The target is DNA polymerase III subunit chi from Gammaproteobacteria.

Target sequence: MTHVDFYVLDTTDETARLRAVCRLAQDVFSAARQLHIHTQDAPQTQRLDSLLWTFQDISFLPHAVAQTGTRTAPITLRHDYTPEAGIDVLINLAVEPPAFFSQFERVIEIVDEQPAVRKAGRTRYRFYRDRGYPLQHHPLNA

Starting binder: SEAEAKAIRKEAMREYLKIRKTAQNFMKDVKADPSFSKKEKKEIKKEVKKKMKKAADEFIAAMNAQ

The predicted pose of the binder on its target:
Amino acid sequence: MTHVDFYVLDTTDETARLRAVCRLAQDVFSAARQLHIHTQDAPQTQRLDSLLWTFQDISFLPHAVAQTGTRTAPITLRHDYTPEAGIDVLINLAVEPPAFFSQFERVIEIVDEQPAVRKAGRTRYRFYRDRGYPLQHHPLNA
Amino acid sequence: SEAEAKAIRKEAMREYLKIRKTAQNFMKDVKADPSFSKKEKKEIKKEVKKKMKKAADEFIAAMNAQ
Repeated sequence: MTHVDFYVLDTTDETARLRAVCRLAQDVFSAARQLHIHTQDAPQTQRLDSLLWTFQDISFLPHAVAQTGTRTAPITLRHDYTPEAGIDVLINLAVEPPAFFSQFERVIEIVDEQPAVRKAGRTRYRFYRDRGYPLQHHPLNA
Repeated sequence: SEAEAKAIRKEAMREYLKIRKTAQNFMKDVKADPSFSKKEKKEIKKEVKKKMKKAADEFIAAMNAQ
């Protein structure tokens, strides 16, 4: 059954939020788990793709932007895309929970103090809660 | 089989994690070594990042060739 983890940041800085995503991706990869990051739009995909390689000098996270026919990578990211089955963890950065969220054993939600992010996060929390998914909150330092 | 493919991918990830750890330890040693100038440390970091990018691309290719 899918478990949902909400990570709560006390920042309004989107770059800090995306750096936190990179740190979480590193943790997932270090545990030898496959990860998909569902992004909101193409600019966010591009920014996160660049940041995954550069956010720490020595992270060395192998990743690829997902496309139809794209070869599998341990970390994939994309907006407006349905990943293949068999990936372990989803990080959701989109406003709505993606329709495919339940195929993952774990969904990571990342919210912060940006008003739109906070509002969308509350809506997604209610969505998961109303459907009976196990939910937990975690503070996350920027 | 699907189970065998997943086991192969997981083993490939463990092997890459070993290579990554080696590179991370090397970079920590270089960063801490006062015998390297700031310019030399920057060039070594650039070279290691380039080699690790190649290793990551090869790892991704191996995951897809199974």

All structures and outcomes here are computed predictions, not laboratory measurements.

Problem: What does Lys53Arg, on the binder's second helix, do?

Solution: The modelled interaction stays about the same. Either long, positive side chain lies against the target's Trp53. The starting binder remains the working design.

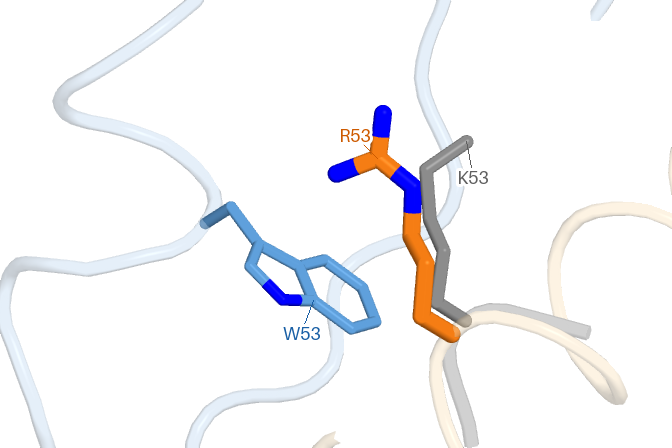
Lys53Arg beside target Trp53, with the old side chain gray, the new one orange and the target's residues blue. In every panel, a dashed line is a polar contact in that particular model; the description keeps to bonds found in a majority of the models.

Problem: How does a candidate combining Met52Gly and Ala56Tyr on that helix fare?

Solution: The modelled interaction gets weaker, so neither mutation is kept. Met52 rests on the target's Phe60, while Ala56 grazes its Trp53 and Pro62. Glycine may cost packing and helix stability, but this candidate cannot be placed reliably, and the two effects cannot be separated.

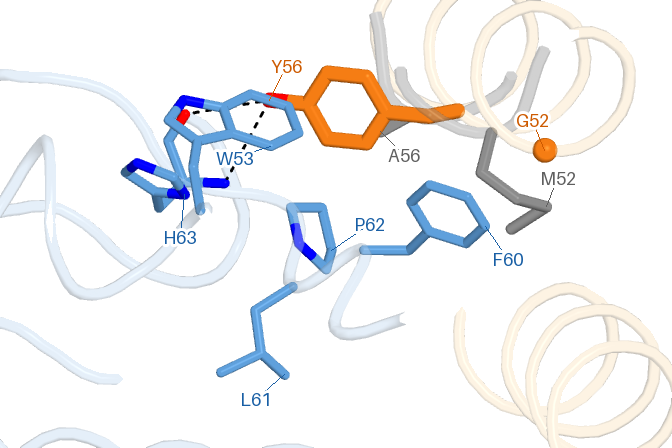
Met52Gly and Ala56Tyr with target Trp53, Phe60 and Pro62.

Problem: What about Lys45Glu with Phe59Trp, also on the second helix?

Solution: This pair weakens the modelled interaction and is dropped. Lys45 forms a salt bridge with target Asp57, and Phe59 sits among target Phe29, Pro62 and Pro74. Charge repulsion or an oversized ring could be responsible, but no dependable structure shows which.

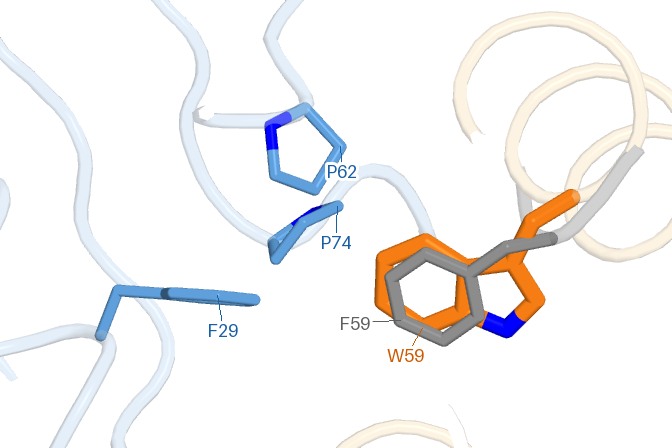
Phe59Trp among target Phe29, Pro62 and Pro74.

Problem: Does Asn64Asp, near the binder's C-terminus, matter?

Solution: The modelled interaction hardly changes. Both side chains are small and polar, and both residues hydrogen-bond to target Thr72. Asn64 stays.

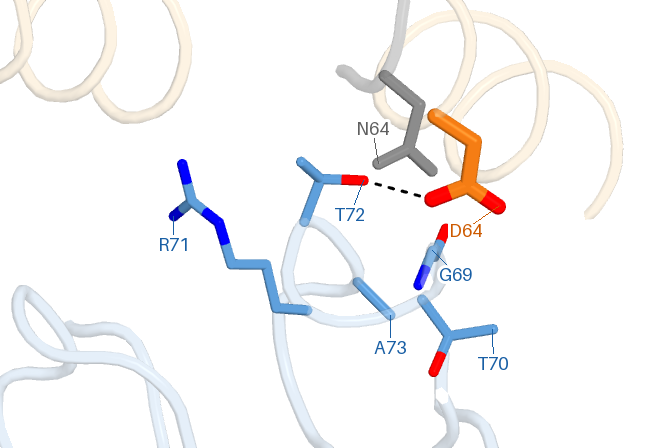
Asn64Asp beside the target loop from Gly69 to Ala73.

Problem: And a ring there, through Asn64His?

Solution: Again the modelled interaction holds level, and Asn64 stays. Histidine hydrogen-bonds to the backbone of target Gly69 while its own backbone bonds to target Thr72, suggesting that this loop accepts various polar partners.

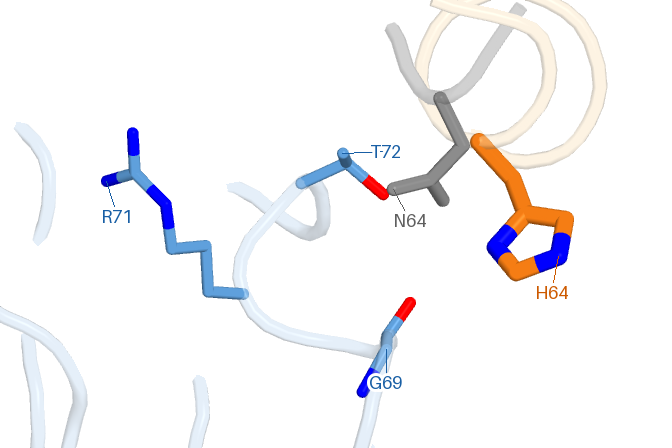
Asn64His with target Gly69, Arg71 and Thr72.

Problem: What happens one position earlier, with Met63Phe?

Solution: The modelled interaction gets much stronger. Methionine contacts only target Pro74, whereas phenylalanine also reaches target Gln34, Thr72 and Ala73. Its broad, rigid ring probably covers these loops more fully. This candidate becomes the working design.

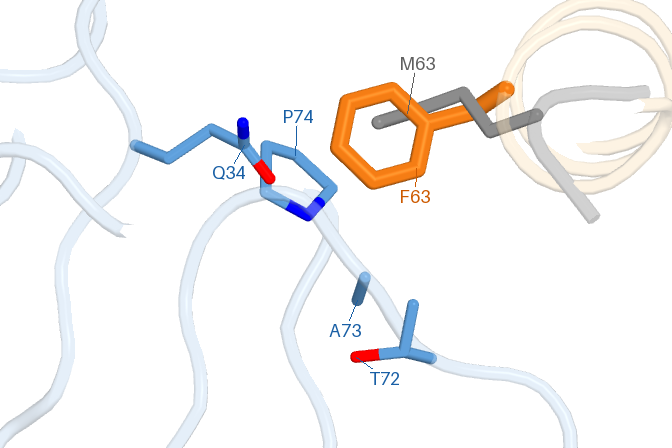
Met63Phe against target Gln34, Thr72, Ala73 and Pro74.

Problem: What follows from Arg20Ala, on the binder's first helix?

Solution: A weaker modelled interaction, so Arg20 stays. Arginine lies across the target's Phe29 and Phe60 and hydrogen-bonds to its Ser30 and Ser59 backbone. Alanine, lacking both the reach and the polar tip, makes no lasting contact. The salt bridge from binder Lys49 to target Asp57 also disappears.

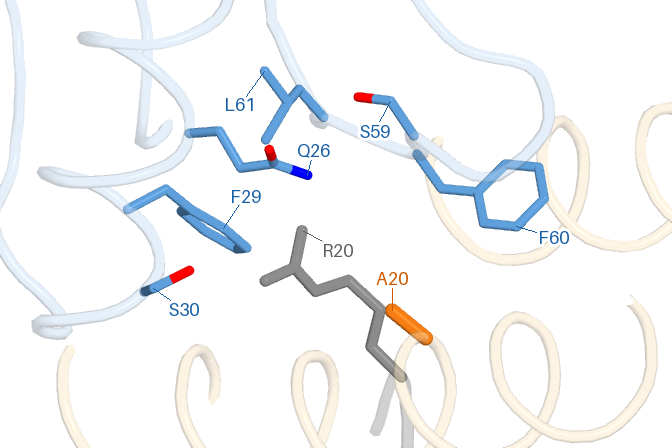
Arg20Ala with target Phe29, Ser30, Ser59 and Phe60.

Problem: How do Ala23Leu and Phe63Ser, one on each helix, act together?

Solution: The modelled interaction gets much weaker, and both are discarded. Ala23 only brushes target Phe60, while Phe63 covers the patch around target Pro74. Losing that ring is a plausible cause, but the candidate has no trustworthy placement, and leucine may contribute.

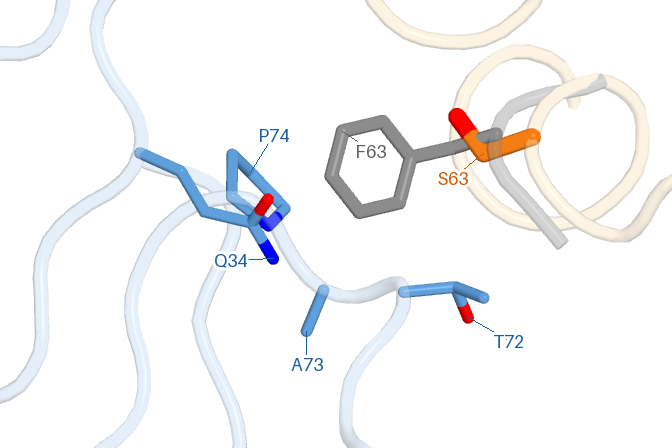
Phe63Ser with target Gln34, Thr72, Ala73 and Pro74.

Problem: What if Ala56Tyr is made alone?

Solution: It makes the modelled interaction much stronger and joins the working design. Alanine scarcely reaches target Pro62. Tyrosine nestles against target Trp53, Phe60 and Pro62 and hydrogen-bonds to the backbone of target His63, apparently filling vacant space. Elsewhere, binder Lys31 gains a salt bridge with target Asp57. This points to Met52Gly as the liability in the earlier pair, although that candidate also lacks Phe63.

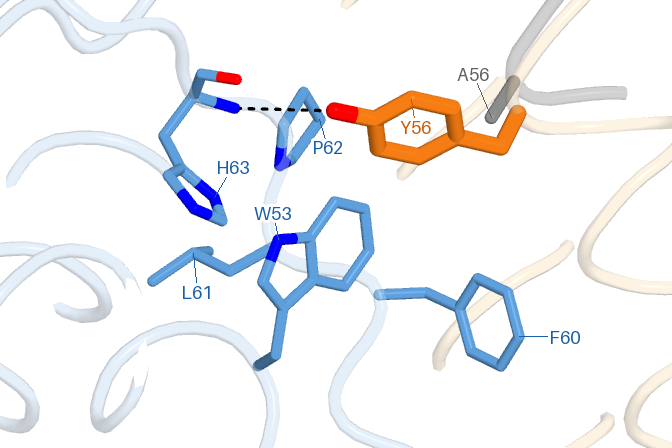
Ala56Tyr with target Trp53, Phe60, Pro62 and His63.

Problem: What does a larger ring on the first helix, Tyr16Trp, bring?

Solution: The modelled interaction weakens, and Tyr16 stays. Both residues touch the target's Phe29 and Pro62 and hydrogen-bond to its Phe60 backbone, and tryptophan adds packing against Phe60. However, binder Val48 and Ile60 lose touch with target Ile58 and Ala73, respectively, so the extra bulk may shift the second helix.

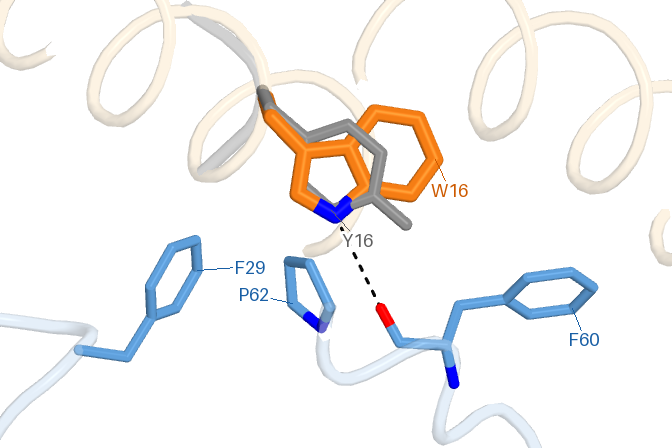
Tyr16Trp with target Phe29, Phe60 and Pro62.

Problem: How does the first helix take Met13Leu plus Ala23Leu?

Solution: The modelled interaction comes out weaker, so neither is kept. Leu13 retains methionine's contacts with target Phe29, Ala32 and Pro74. Ala23 skims target Ile58, while Leu23 finds no stable partner. Nearby losses, including the hydrogen bond from binder Arg20 to target Gln56, suggest a disturbed fit that cannot be assigned to either mutation.

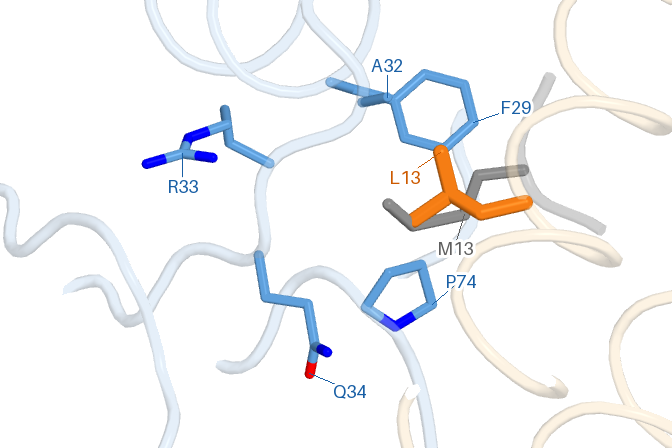
Met13Leu with target Phe29, Ala32 and Pro74.

Problem: What difference does Met52Leu make?

Solution: The modelled interaction is essentially unchanged, and Met52 stays. Leucine leans on target Phe60 as methionine does, so either hydrophobic side chain seems sufficient.

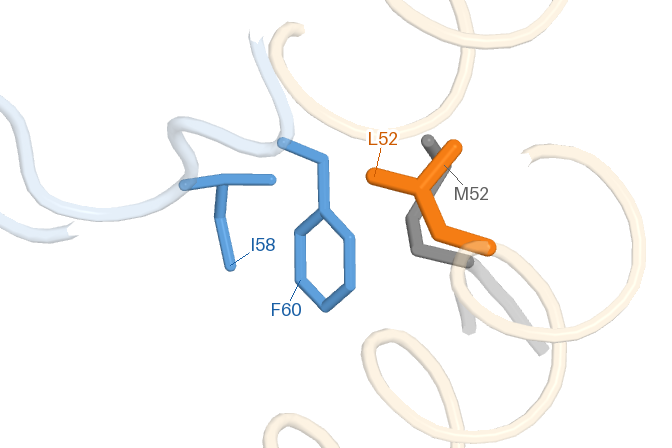
Met52Leu beside target Ile58 and Phe60.

Problem: What comes of Leu17Thr on the first helix with Ile60Met on the second?

Solution: The modelled interaction gets stronger, and both enter the working design. Threonine keeps leucine's contact with target Ser30 but leaves target Phe29, and methionine touches target Ala73 as isoleucine does. Binder Lys10 gains a hydrogen bond to the target's Ala32 backbone, and binder Arg20 settles against target Gln26 and Leu61. The benefit may be indirect, and neither mutation can be credited alone.

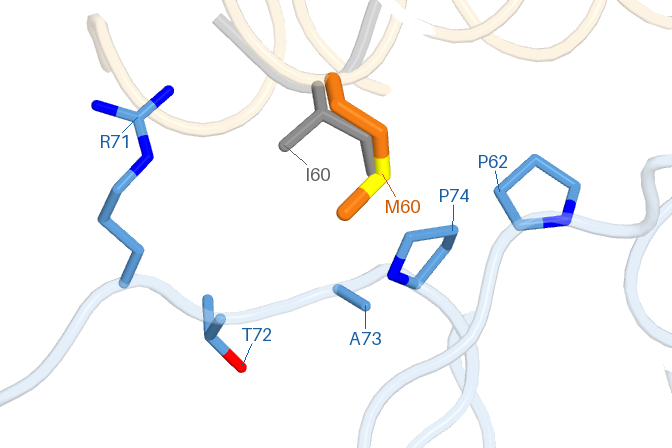
Ile60Met with target Pro62, Ala73 and Pro74.

Problem: How about Lys6Met, near the binder's N-terminus, together with Lys53Gln?

Solution: The modelled interaction is about as strong as before, so both lysines stay. Methionine gives up a salt bridge to target Asp88 and a hydrogen bond to the target's Gly86 backbone. Glutamine rests against target Phe60, which Lys53 only grazes. The effects may be small or may cancel.

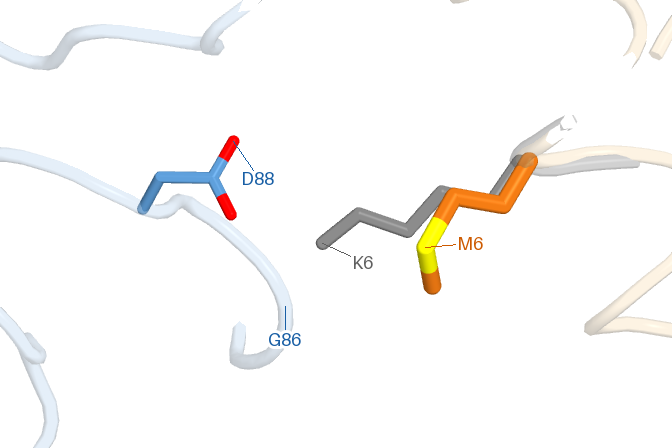
Lys6Met near target Gly86 and Asp88.

Problem: Does adding a hydroxyl through Phe63Tyr change anything?

Solution: The modelled interaction holds steady, and Phe63 stays. Tyrosine still covers target Thr72, Ala73 and Pro74, and trades packing against target Gln34 for a hydrogen bond. The ring seems to be what counts.

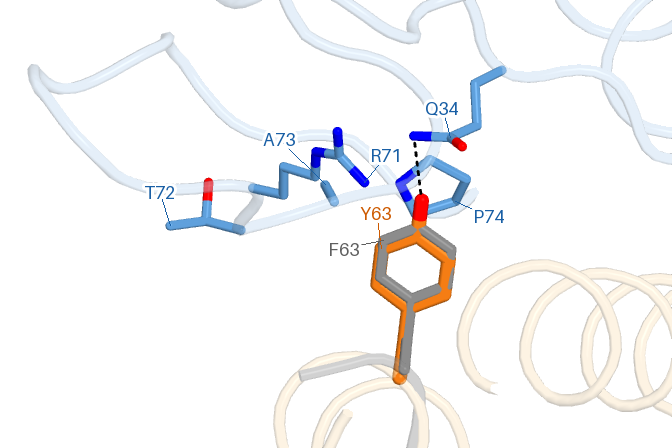
Phe63Tyr with target Gln34, Thr72, Ala73 and Pro74.

Problem: What does Lys6Ile do by itself?

Solution: It leaves the modelled interaction much the same, and Lys6 stays. Isoleucine loses the bonds to target Gly86 and Asp88, suggesting that they contribute little, perhaps because water competes for them.

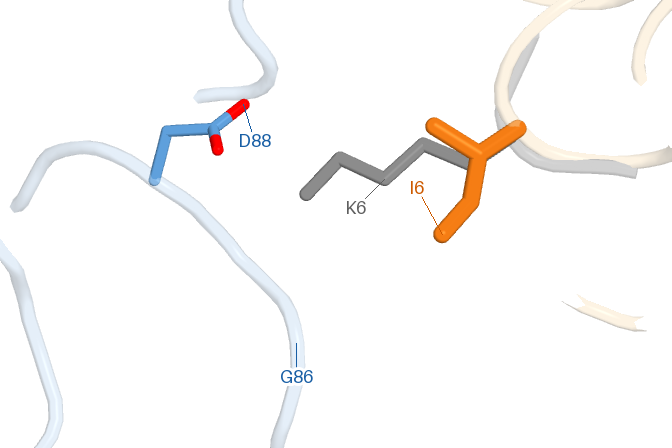
Lys6Ile near target Gly86 and Asp88.

The best design overall carries Leu17Thr, Ala56Tyr, Ile60Met and Met63Phe, and its modelled interaction is much stronger than the starting binder's.

Final binder: SEAEAKAIRKEAMREYTKIRKTAQNFMKDVKADPSFSKKEKKEIKKEVKKKMKKAYDEFMAAFNAQ

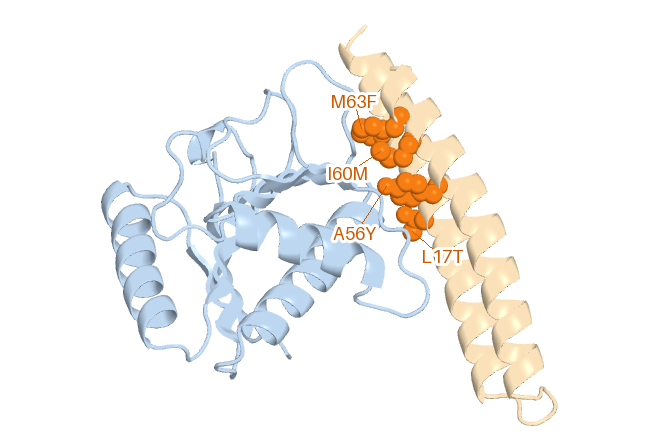
The whole final complex, with the target pale blue, the binder pale orange and side chains that differ from the start as orange spheres.

Against this target, the predictions chiefly favor aromatic rings on the binder's second helix: tyrosine at 56 against target Trp53, Phe60 and Pro62, and phenylalanine or tyrosine at 63 over target Thr72 to Pro74. They also favor a binder with arginine at 20 for reach and hydrogen bonding, tyrosine at 16, methionine or leucine at 52, and Thr17 paired with Met60. Binder positions 6, 53 and 64 tolerate the replacements tried.

The predictions argue against shortening binder Arg20 to alanine or enlarging Tyr16 to tryptophan. On evidence from paired mutations only, they also discourage stripping the hydrophobic side chains at 52 or 63, placing leucine at 23, and combining Lys45Glu with Phe59Trp.